User: How does a small protein grip a surface where leucines and isoleucines lie among charged side chains, covering the oily parts without stranding a charge away from water? The target is terephthalate 1,2-dioxygenase from Pseudomonadota, possibly just one domain of it.

Target sequence: MSESIFEEINKFNTAYAACIDGDRLEAWPNFFTDHCLYKVTTVENYEAGRPAGLIYANSKGMLSDRISALREANIYESHRYRHLIGMPLIEDGQEVIACETAFFVSRIMRGGEISMFATGKYVDELVRTASGILIKKRVVVCDSISIDTLLAIPL

Starting minibinder: SLRFVRILFRDAGNYYLGKVKTAEELRAGMEKTLAQTLEEFPQYSEEDIRAVFDEVLAQTIAALEKRNQ

Predicted structure:
């Protein structure tokens, strides 16, 4: 019995979150097509139609470079992160699937304190491939970011 | 290496290019990122971080001026 598109997307987003939250950042770019868009922006910029964001990458290579550079910086990391990703609102297409999905990301300090790190939505274009779903475009629209200034981890 | 610092300054530059109209506003915004980067990367010298900042800022100002033409 074949998986529904809802099952496929939910499994995909679950794997995405587990990858990041489990500190498997080297695998994170593999969730994307070679020619992709990943952008982190604010609600204000998104609604104003501004093209730039807090993070911008337009290829899997740029995502990989970012992770490699982060590892080279040898930044001490004493926190854990937890993505909670909601169910997608889907517009089903044959080749490109447009959807929007709410998310929360919390940060857990070494001492156990939990704080809200980011809330928002993914505005996605997904493609189905022989090996499963990949991201062609993910615009991360943040309602509010409780961050320093450095978005070291992917959202 | 200072690769990640360069990425962070390019991110900040691209962000402010989309928000501001003048080089003065651009510099003010990017200097906030500089201050935070100096705090967050004690393994690099301030001189080295500032050199990367100056390079990226100059490139970003040039991009702003082209957009305003």
């Amino acid at each position: 019995m074949s998986e529904s598109i809802f099952e496929e997307i939910n499994k995909f987003n679950t794997a995405y979150a587990a990858c990041i939250d489990g500190d498997r950042l080297e695998a994170w770019p593999n969730f994307f097509t070679d020619h992709c868009l990943y952008k982190v922006t604010t609600v204000e910029n998104y609604e104003a139609g501004r093209p730039a964001g807090l993070i911008y990458a337009n290829s899997k290579g740029m995502l990989s470079d970012r992770i490699s550079a982060l590892r080279e910086a040898n930044i001490y990391e004493s926190h854990r992160y937890r993505h909670l990703i909601g169910m997608p609102l889907i517009e089903d297409g044959q080749e490109v699937i447009a959807c929007e999905t709410a998310f929360f990301v919390s940060r857990i300090m070494r001492g156990g304190e939990i704080s809200m790190f980011a809330t928002g939505k993914y505005v996605d274009e997904l493609v189905r491939t022989a090996s499963g779903i990949l991201i062609k475009k993910r615009v991360v629209v943040c309602d509010s970011i409780s961050i320093d200034t450095l978005l070291a981890i992917p959202l | 290496s200072l690769r990640f610092v360069r990425i962070l300054f390019r991110d900040a530059g691209n962000y402010y290019l989309g928000k501001v109209k003048t080089a003065e506003e651009l510099r003010a915004g990017m200097e906030k990122t500089l201050a935070q980067t100096l705090e967050e990367f004690p393994q690099y010298s301030e001189e080295d971080i500032r050199a990367v900042f100056d390079e990226v800022l100059a490139q970003t100002i040039a991009a702003l001026e082209k957009r305003n033409q």

Expert: The structures and outcomes here all come from computation, not measurement. In the starting model, the binder's first helix sets Arg3 between the target's Asp65 and Glu72, Phe4 against its Ala69, Leu70, Ile75 and Ala152, and Asp11 beside its Arg66. The second helix meets the target loop carrying Thr149 and Leu150.

User: Taking the best design so far as the incumbent at each step, what does Y44R do?

Expert: It is predicted to be neutral, so the starting design stays. Tyr44, in a binder loop, only grazes the target's Glu72 and Ala73. Arginine hydrogen-bonds to their backbones, but binder Gln43 loses its own bond to Ala73, so gain and loss may cancel.

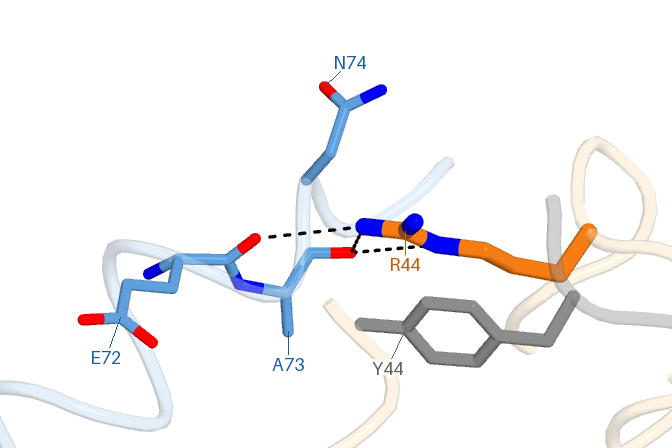
Y44R beside target Glu72, Ala73 and Asn74, with the old side chain gray, the new one orange and target residues blue. These views use one predicted model apiece and draw its polar contacts as dashes; only those that persist from model to model count as bonds in the text.

User: What about R3S, in the first helix?

Expert: It scores below the incumbent. Arg3 forms salt bridges with the target's Asp65 and Glu72, hydrogen-bonds to Ser68 and lies against Ala69. Serine gives no reliable bound model, plausibly because it lacks both the reach and the charge.

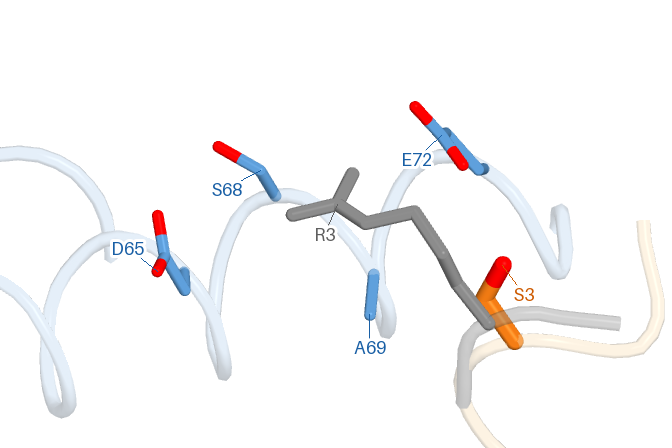
R3S with target Asp65, Ser68, Ala69 and Glu72.

User: And K19E/A51E?

Expert: The pair outperforms in silico and is carried forward. Lys19 in the first helix has no stable partner, whereas Glu19 forms a salt bridge with target Arg50 and a hydrogen bond with target Asn45. Position 51, in the third helix, makes no lasting contact either way. The new charge pair is the likelier cause, though this step does not separate the replacements.

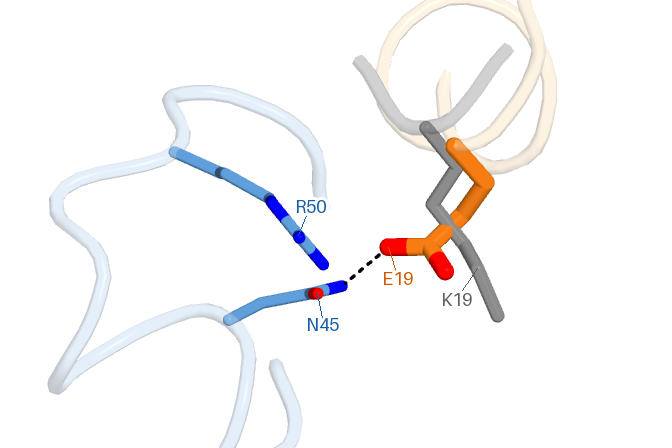
K19E with target Asn45 and Arg50.

User: How does Q36M fare?

Expert: It ranks higher and becomes the incumbent. Gln36 in the second helix rests against the target's Asp148 and Leu150 and hydrogen-bonds to the Asp148 backbone. Methionine gives up that bond but keeps the packing, which suggests that a nonpolar side chain suits the neighborhood of Leu150.

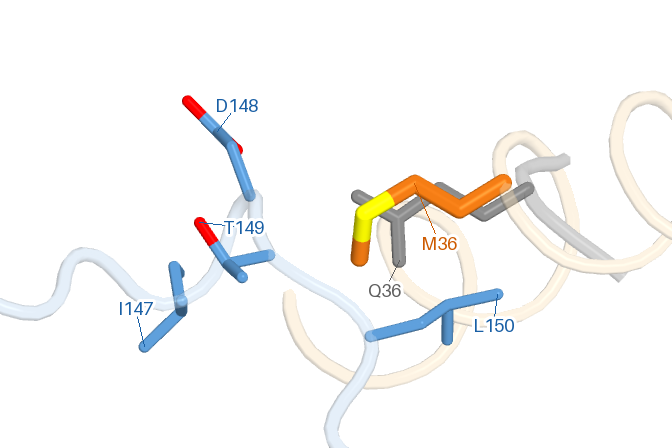
Q36M with the target loop from Ile147 to Leu150.

User: What if M36I follows?

Expert: It scores about level, and Met36 stays. Isoleucine touches the same target residues, Asp148 and Leu150, so the spot appears to accept a branched hydrophobic side chain too.

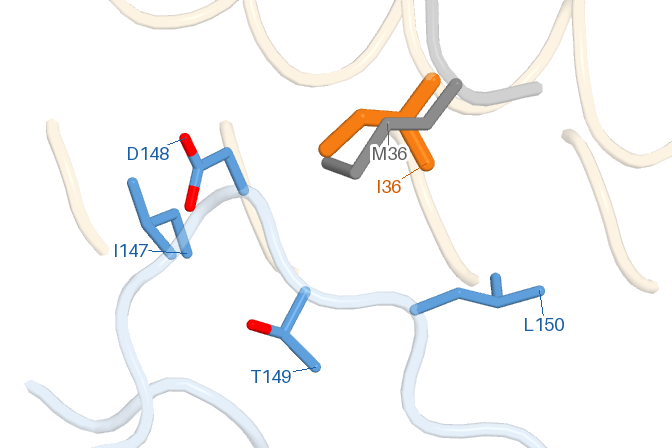
M36I with target Ile147, Asp148, Thr149 and Leu150.

User: What comes of R3V/M36L?

Expert: It ranks far lower, and the binder cannot be placed with confidence. Valine cannot reproduce the polar bonds from Arg3 to the target's Asp65, Ser68 and Glu72. That loss is a reasonable suspect given R3S, but Leu36 may contribute.

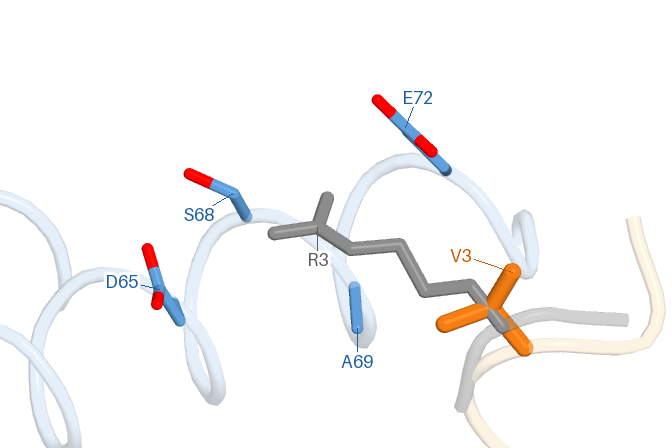
R3V with target Asp65, Ser68, Ala69 and Glu72.

User: And E40H, in the second helix?

Expert: This replacement is predicted to be beneficial and is kept. Both side chains lie against target Leu150, so the contacts do not explain the gain. Perhaps a mostly neutral ring is a better neighbor for leucine than a carboxylate.

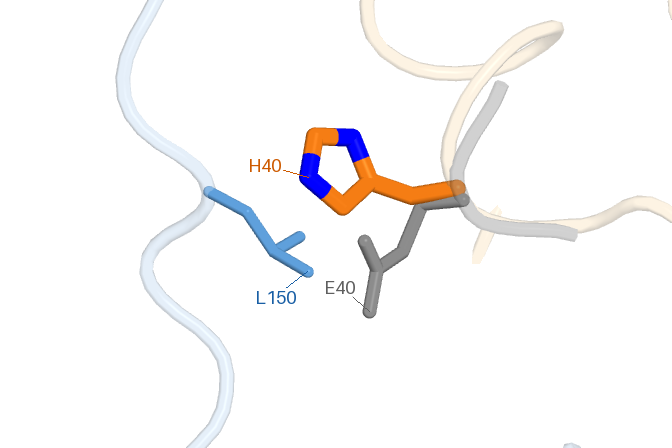
E40H with target Leu150.

User: What does F4H/M36L do?

Expert: It underperforms heavily in silico, leaving no trustworthy bound arrangement. In the incumbent, Phe4 nestles against the target's Ala69, Leu70 and Ala152, and Met36 against its Leu150. Polar histidine probably suits that oily patch poorly, although the effect of Leu36 is again not isolated.

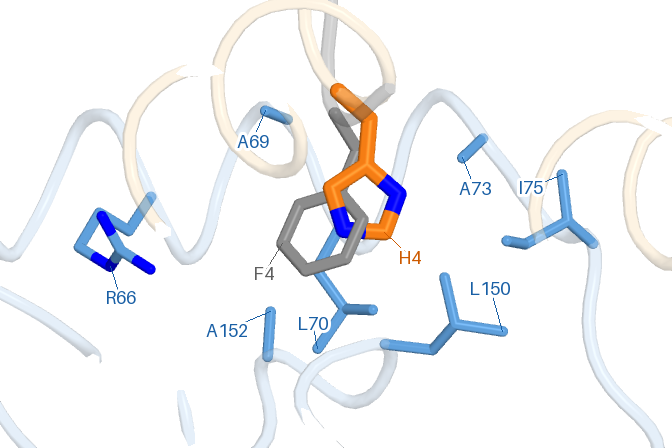
F4H with target residues including Ala69, Leu70 and Ala152.

User: How about reversing charges with R3E/E19R?

Expert: That scores below the incumbent. Glu3 retains only a contact with target Ala69, losing the hydrogen bonds and the salt bridge to Glu72. Arg19 hydrogen-bonds to target Asn45 but brings positive charge close to Arg50. Each replacement undoes a charge pair, so either could be responsible.

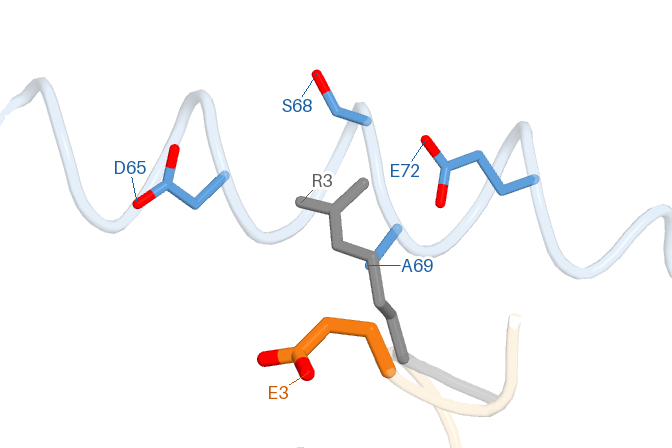
R3E with target Asp65, Ser68, Ala69 and Glu72.

User: And F4M/D11L?

Expert: It is predicted to be strongly deleterious, and no dependable complex emerges. The binder loses both the Phe4 ring and the Asp11 carboxylate that pairs with target Arg66. Their shares of the damage cannot be separated.

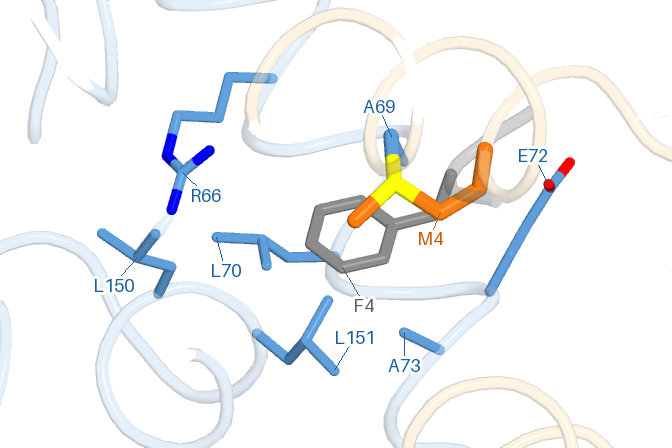
F4M with target residues including Arg66, Ala69 and Leu70.

User: What happens with K32A?

Expert: It ranks far lower. Lys32 in the second helix only brushes target Asp148, and alanine has no stable contact, which hardly explains so large a drop. Longer-range attraction to that aspartate is one possibility.

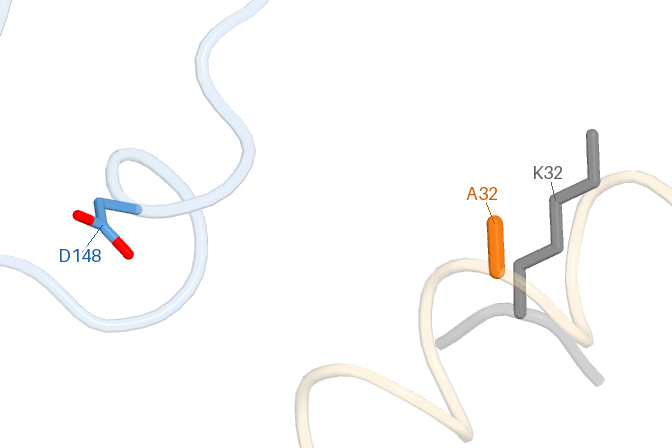
K32A with target Asp148.

User: What about F4Y?

Expert: It scores far below the incumbent. Tyrosine still meets the target's Ala69 and Leu70 but loses Ala152, and binder Tyr15 parts from target Ile147. The added hydroxyl may fit poorly in this nonpolar space and shift the helix.

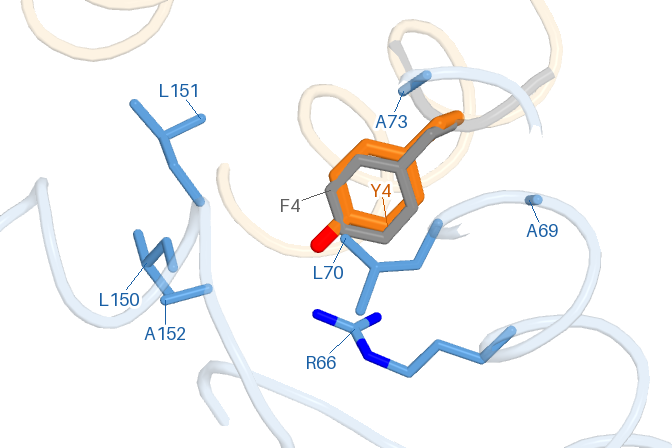
F4Y with target residues including Ala69, Leu70 and Ala152.

User: And Y15T, farther along that helix?

Expert: It underperforms by a wide margin in silico. Tyr15 spans the target's Gly53, Leu54 and Ile147, while threonine reaches Ala52 and Gly53. Some contacts appear elsewhere, such as binder Asn14 against target Tyr56, but the binder loses the Glu19 salt bridge and the bonds from Arg3 and Gln43 to the target backbone. The large ring seems to help seat the whole binder.

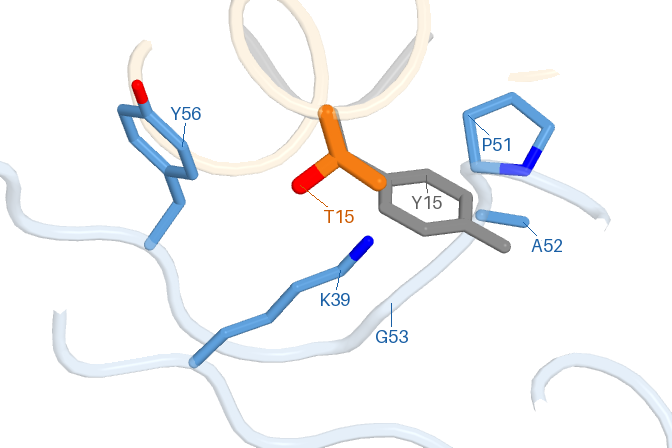
Y15T, with the old binder laid onto the new pose, near target Ala52, Gly53 and Tyr56.

User: How does P42S do?

Expert: It ranks much lower. Neither residue at this binder loop position holds a target contact, and the only difference is that Met36 gains one with target Thr149, so the contacts leave the result unexplained. Proline may stiffen the loop that presents the binder's Phe41 and Gln43.

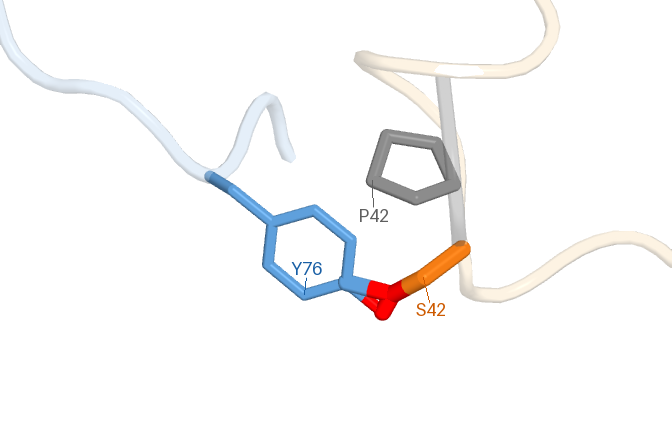
P42S with target Tyr76.

User: What does M36E bring?

Expert: It is predicted to be highly deleterious. Methionine's contact with target Leu150 goes, and glutamate lies against target Asp148. Repulsion and lost hydrophobic packing would explain why glutamine, methionine and isoleucine are all easier to accommodate.

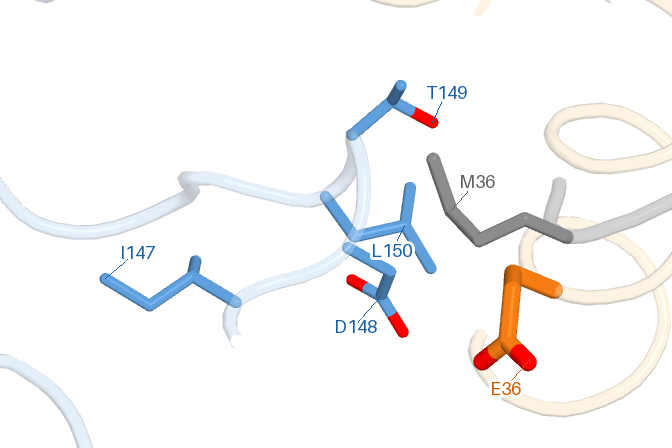
M36E with the target loop from Ile147 to Leu150.

User: And E19D?

Expert: It scores far below the incumbent. Aspartate keeps the charge but is one methylene shorter, and the salt bridge to target Arg50 disappears. Binder Arg3 and Phe41 also lose packing against target Glu72 and Leu150, respectively. Negative charge here apparently helps only if it reaches its partner.

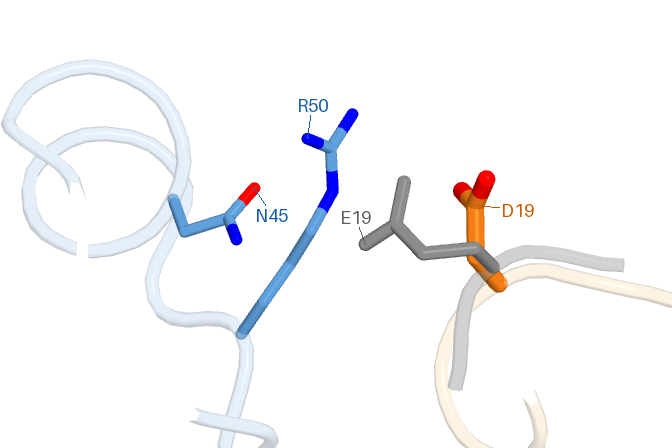
E19D with target Asn45 and Arg50.

User: What about F4M/D54S?

Expert: The pair ranks far lower, with no credible placement of the binder. Asp54 in the binder's third helix has no stable target contact, so suspicion falls on the lost Phe4 ring, though an effect of Ser54 on the fold cannot be excluded.

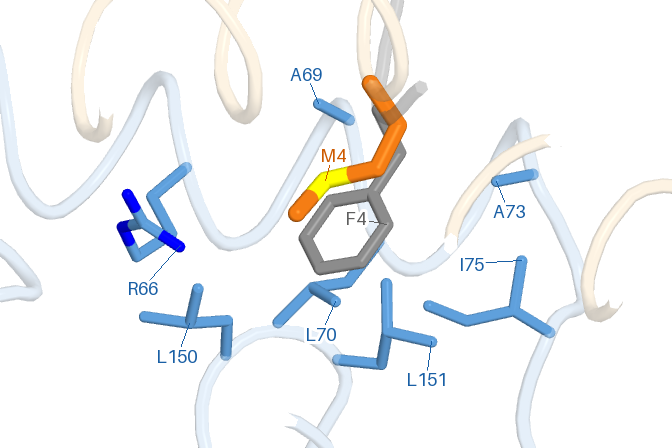
F4M with target residues including Ala69, Leu70 and Ile75.

User: How does F4Q compare?

Expert: It underperforms severely in silico, and its bound position is uncertain. Glutamine offers a polar amide to the target's Ala69, Leu70 and Ala152, whose side chains cannot hydrogen-bond with it, so burial is probably costly.

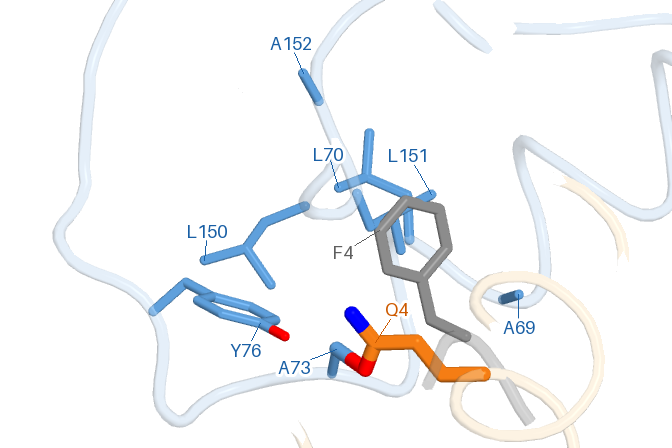
F4Q with target residues including Ala69, Leu70 and Ala152.

User: And F4L?

Expert: It scores far below the incumbent, again without a reliable complex. Leucine is nonpolar, so oiliness alone seems insufficient for the patch that Phe4 covers. Together with the other replacements here, this suggests a need for phenylalanine's size and flat shape, with no polar group.

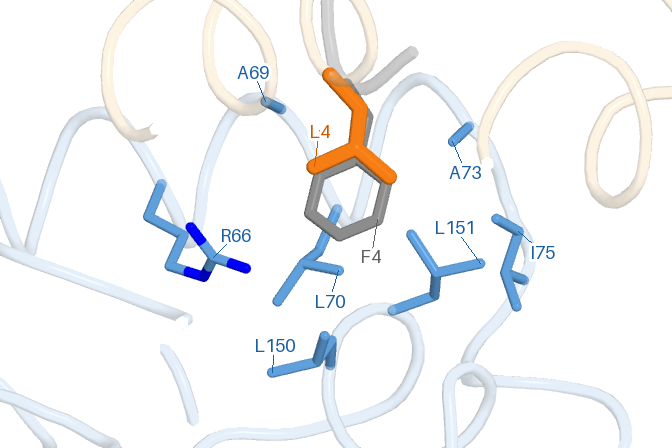
F4L with target residues including Ala69, Leu70 and Leu150.

User: Which design comes out best overall?

Expert: The one carrying K19E/Q36M/E40H/A51E. It ranks far higher than the start, and its interface is predicted with confidence.

Final sequence: SLRFVRILFRDAGNYYLGEVKTAEELRAGMEKTLAMTLEHFPQYSEEDIREVFDEVLAQTIAALEKRNQ

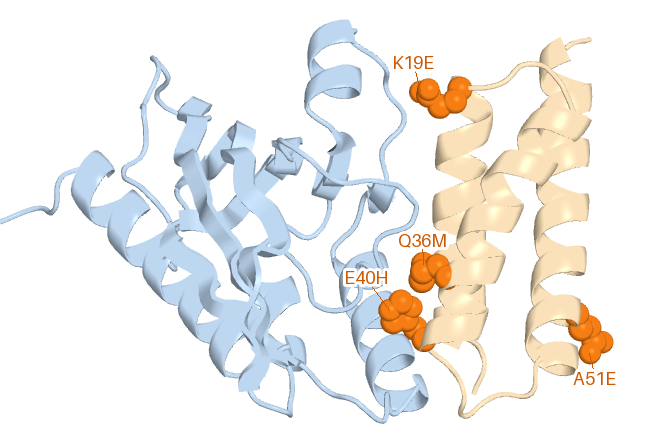
The whole final complex, with the target pale blue, the binder pale orange and side chains that differ from the start as orange spheres.

User: So what does this target want from a binder?

Expert: The predictions favor a first helix with fitted aromatic rings flanked by long, complementary charges. Phe4 covers the target's Ala69, Leu70 and Ala152, and Tyr15 spans its Gly53, Leu54 and Ile147. Arg3 pairs with target Glu72, and Glu19 with target Arg50. Asp11 pairs with target Arg66, though it is never changed alone.

On the second helix, they favor methionine or isoleucine at 36 and histidine over glutamate at 40, all against target Leu150. They also favor keeping the binder's Lys32 and Pro42, despite little or no direct contact. The things to avoid in the binder are a smaller or more polar residue at 4, a small one at 15, shortened or charge-reversed side chains at 3 and 19, and an acid at 36 beside the target's Asp148.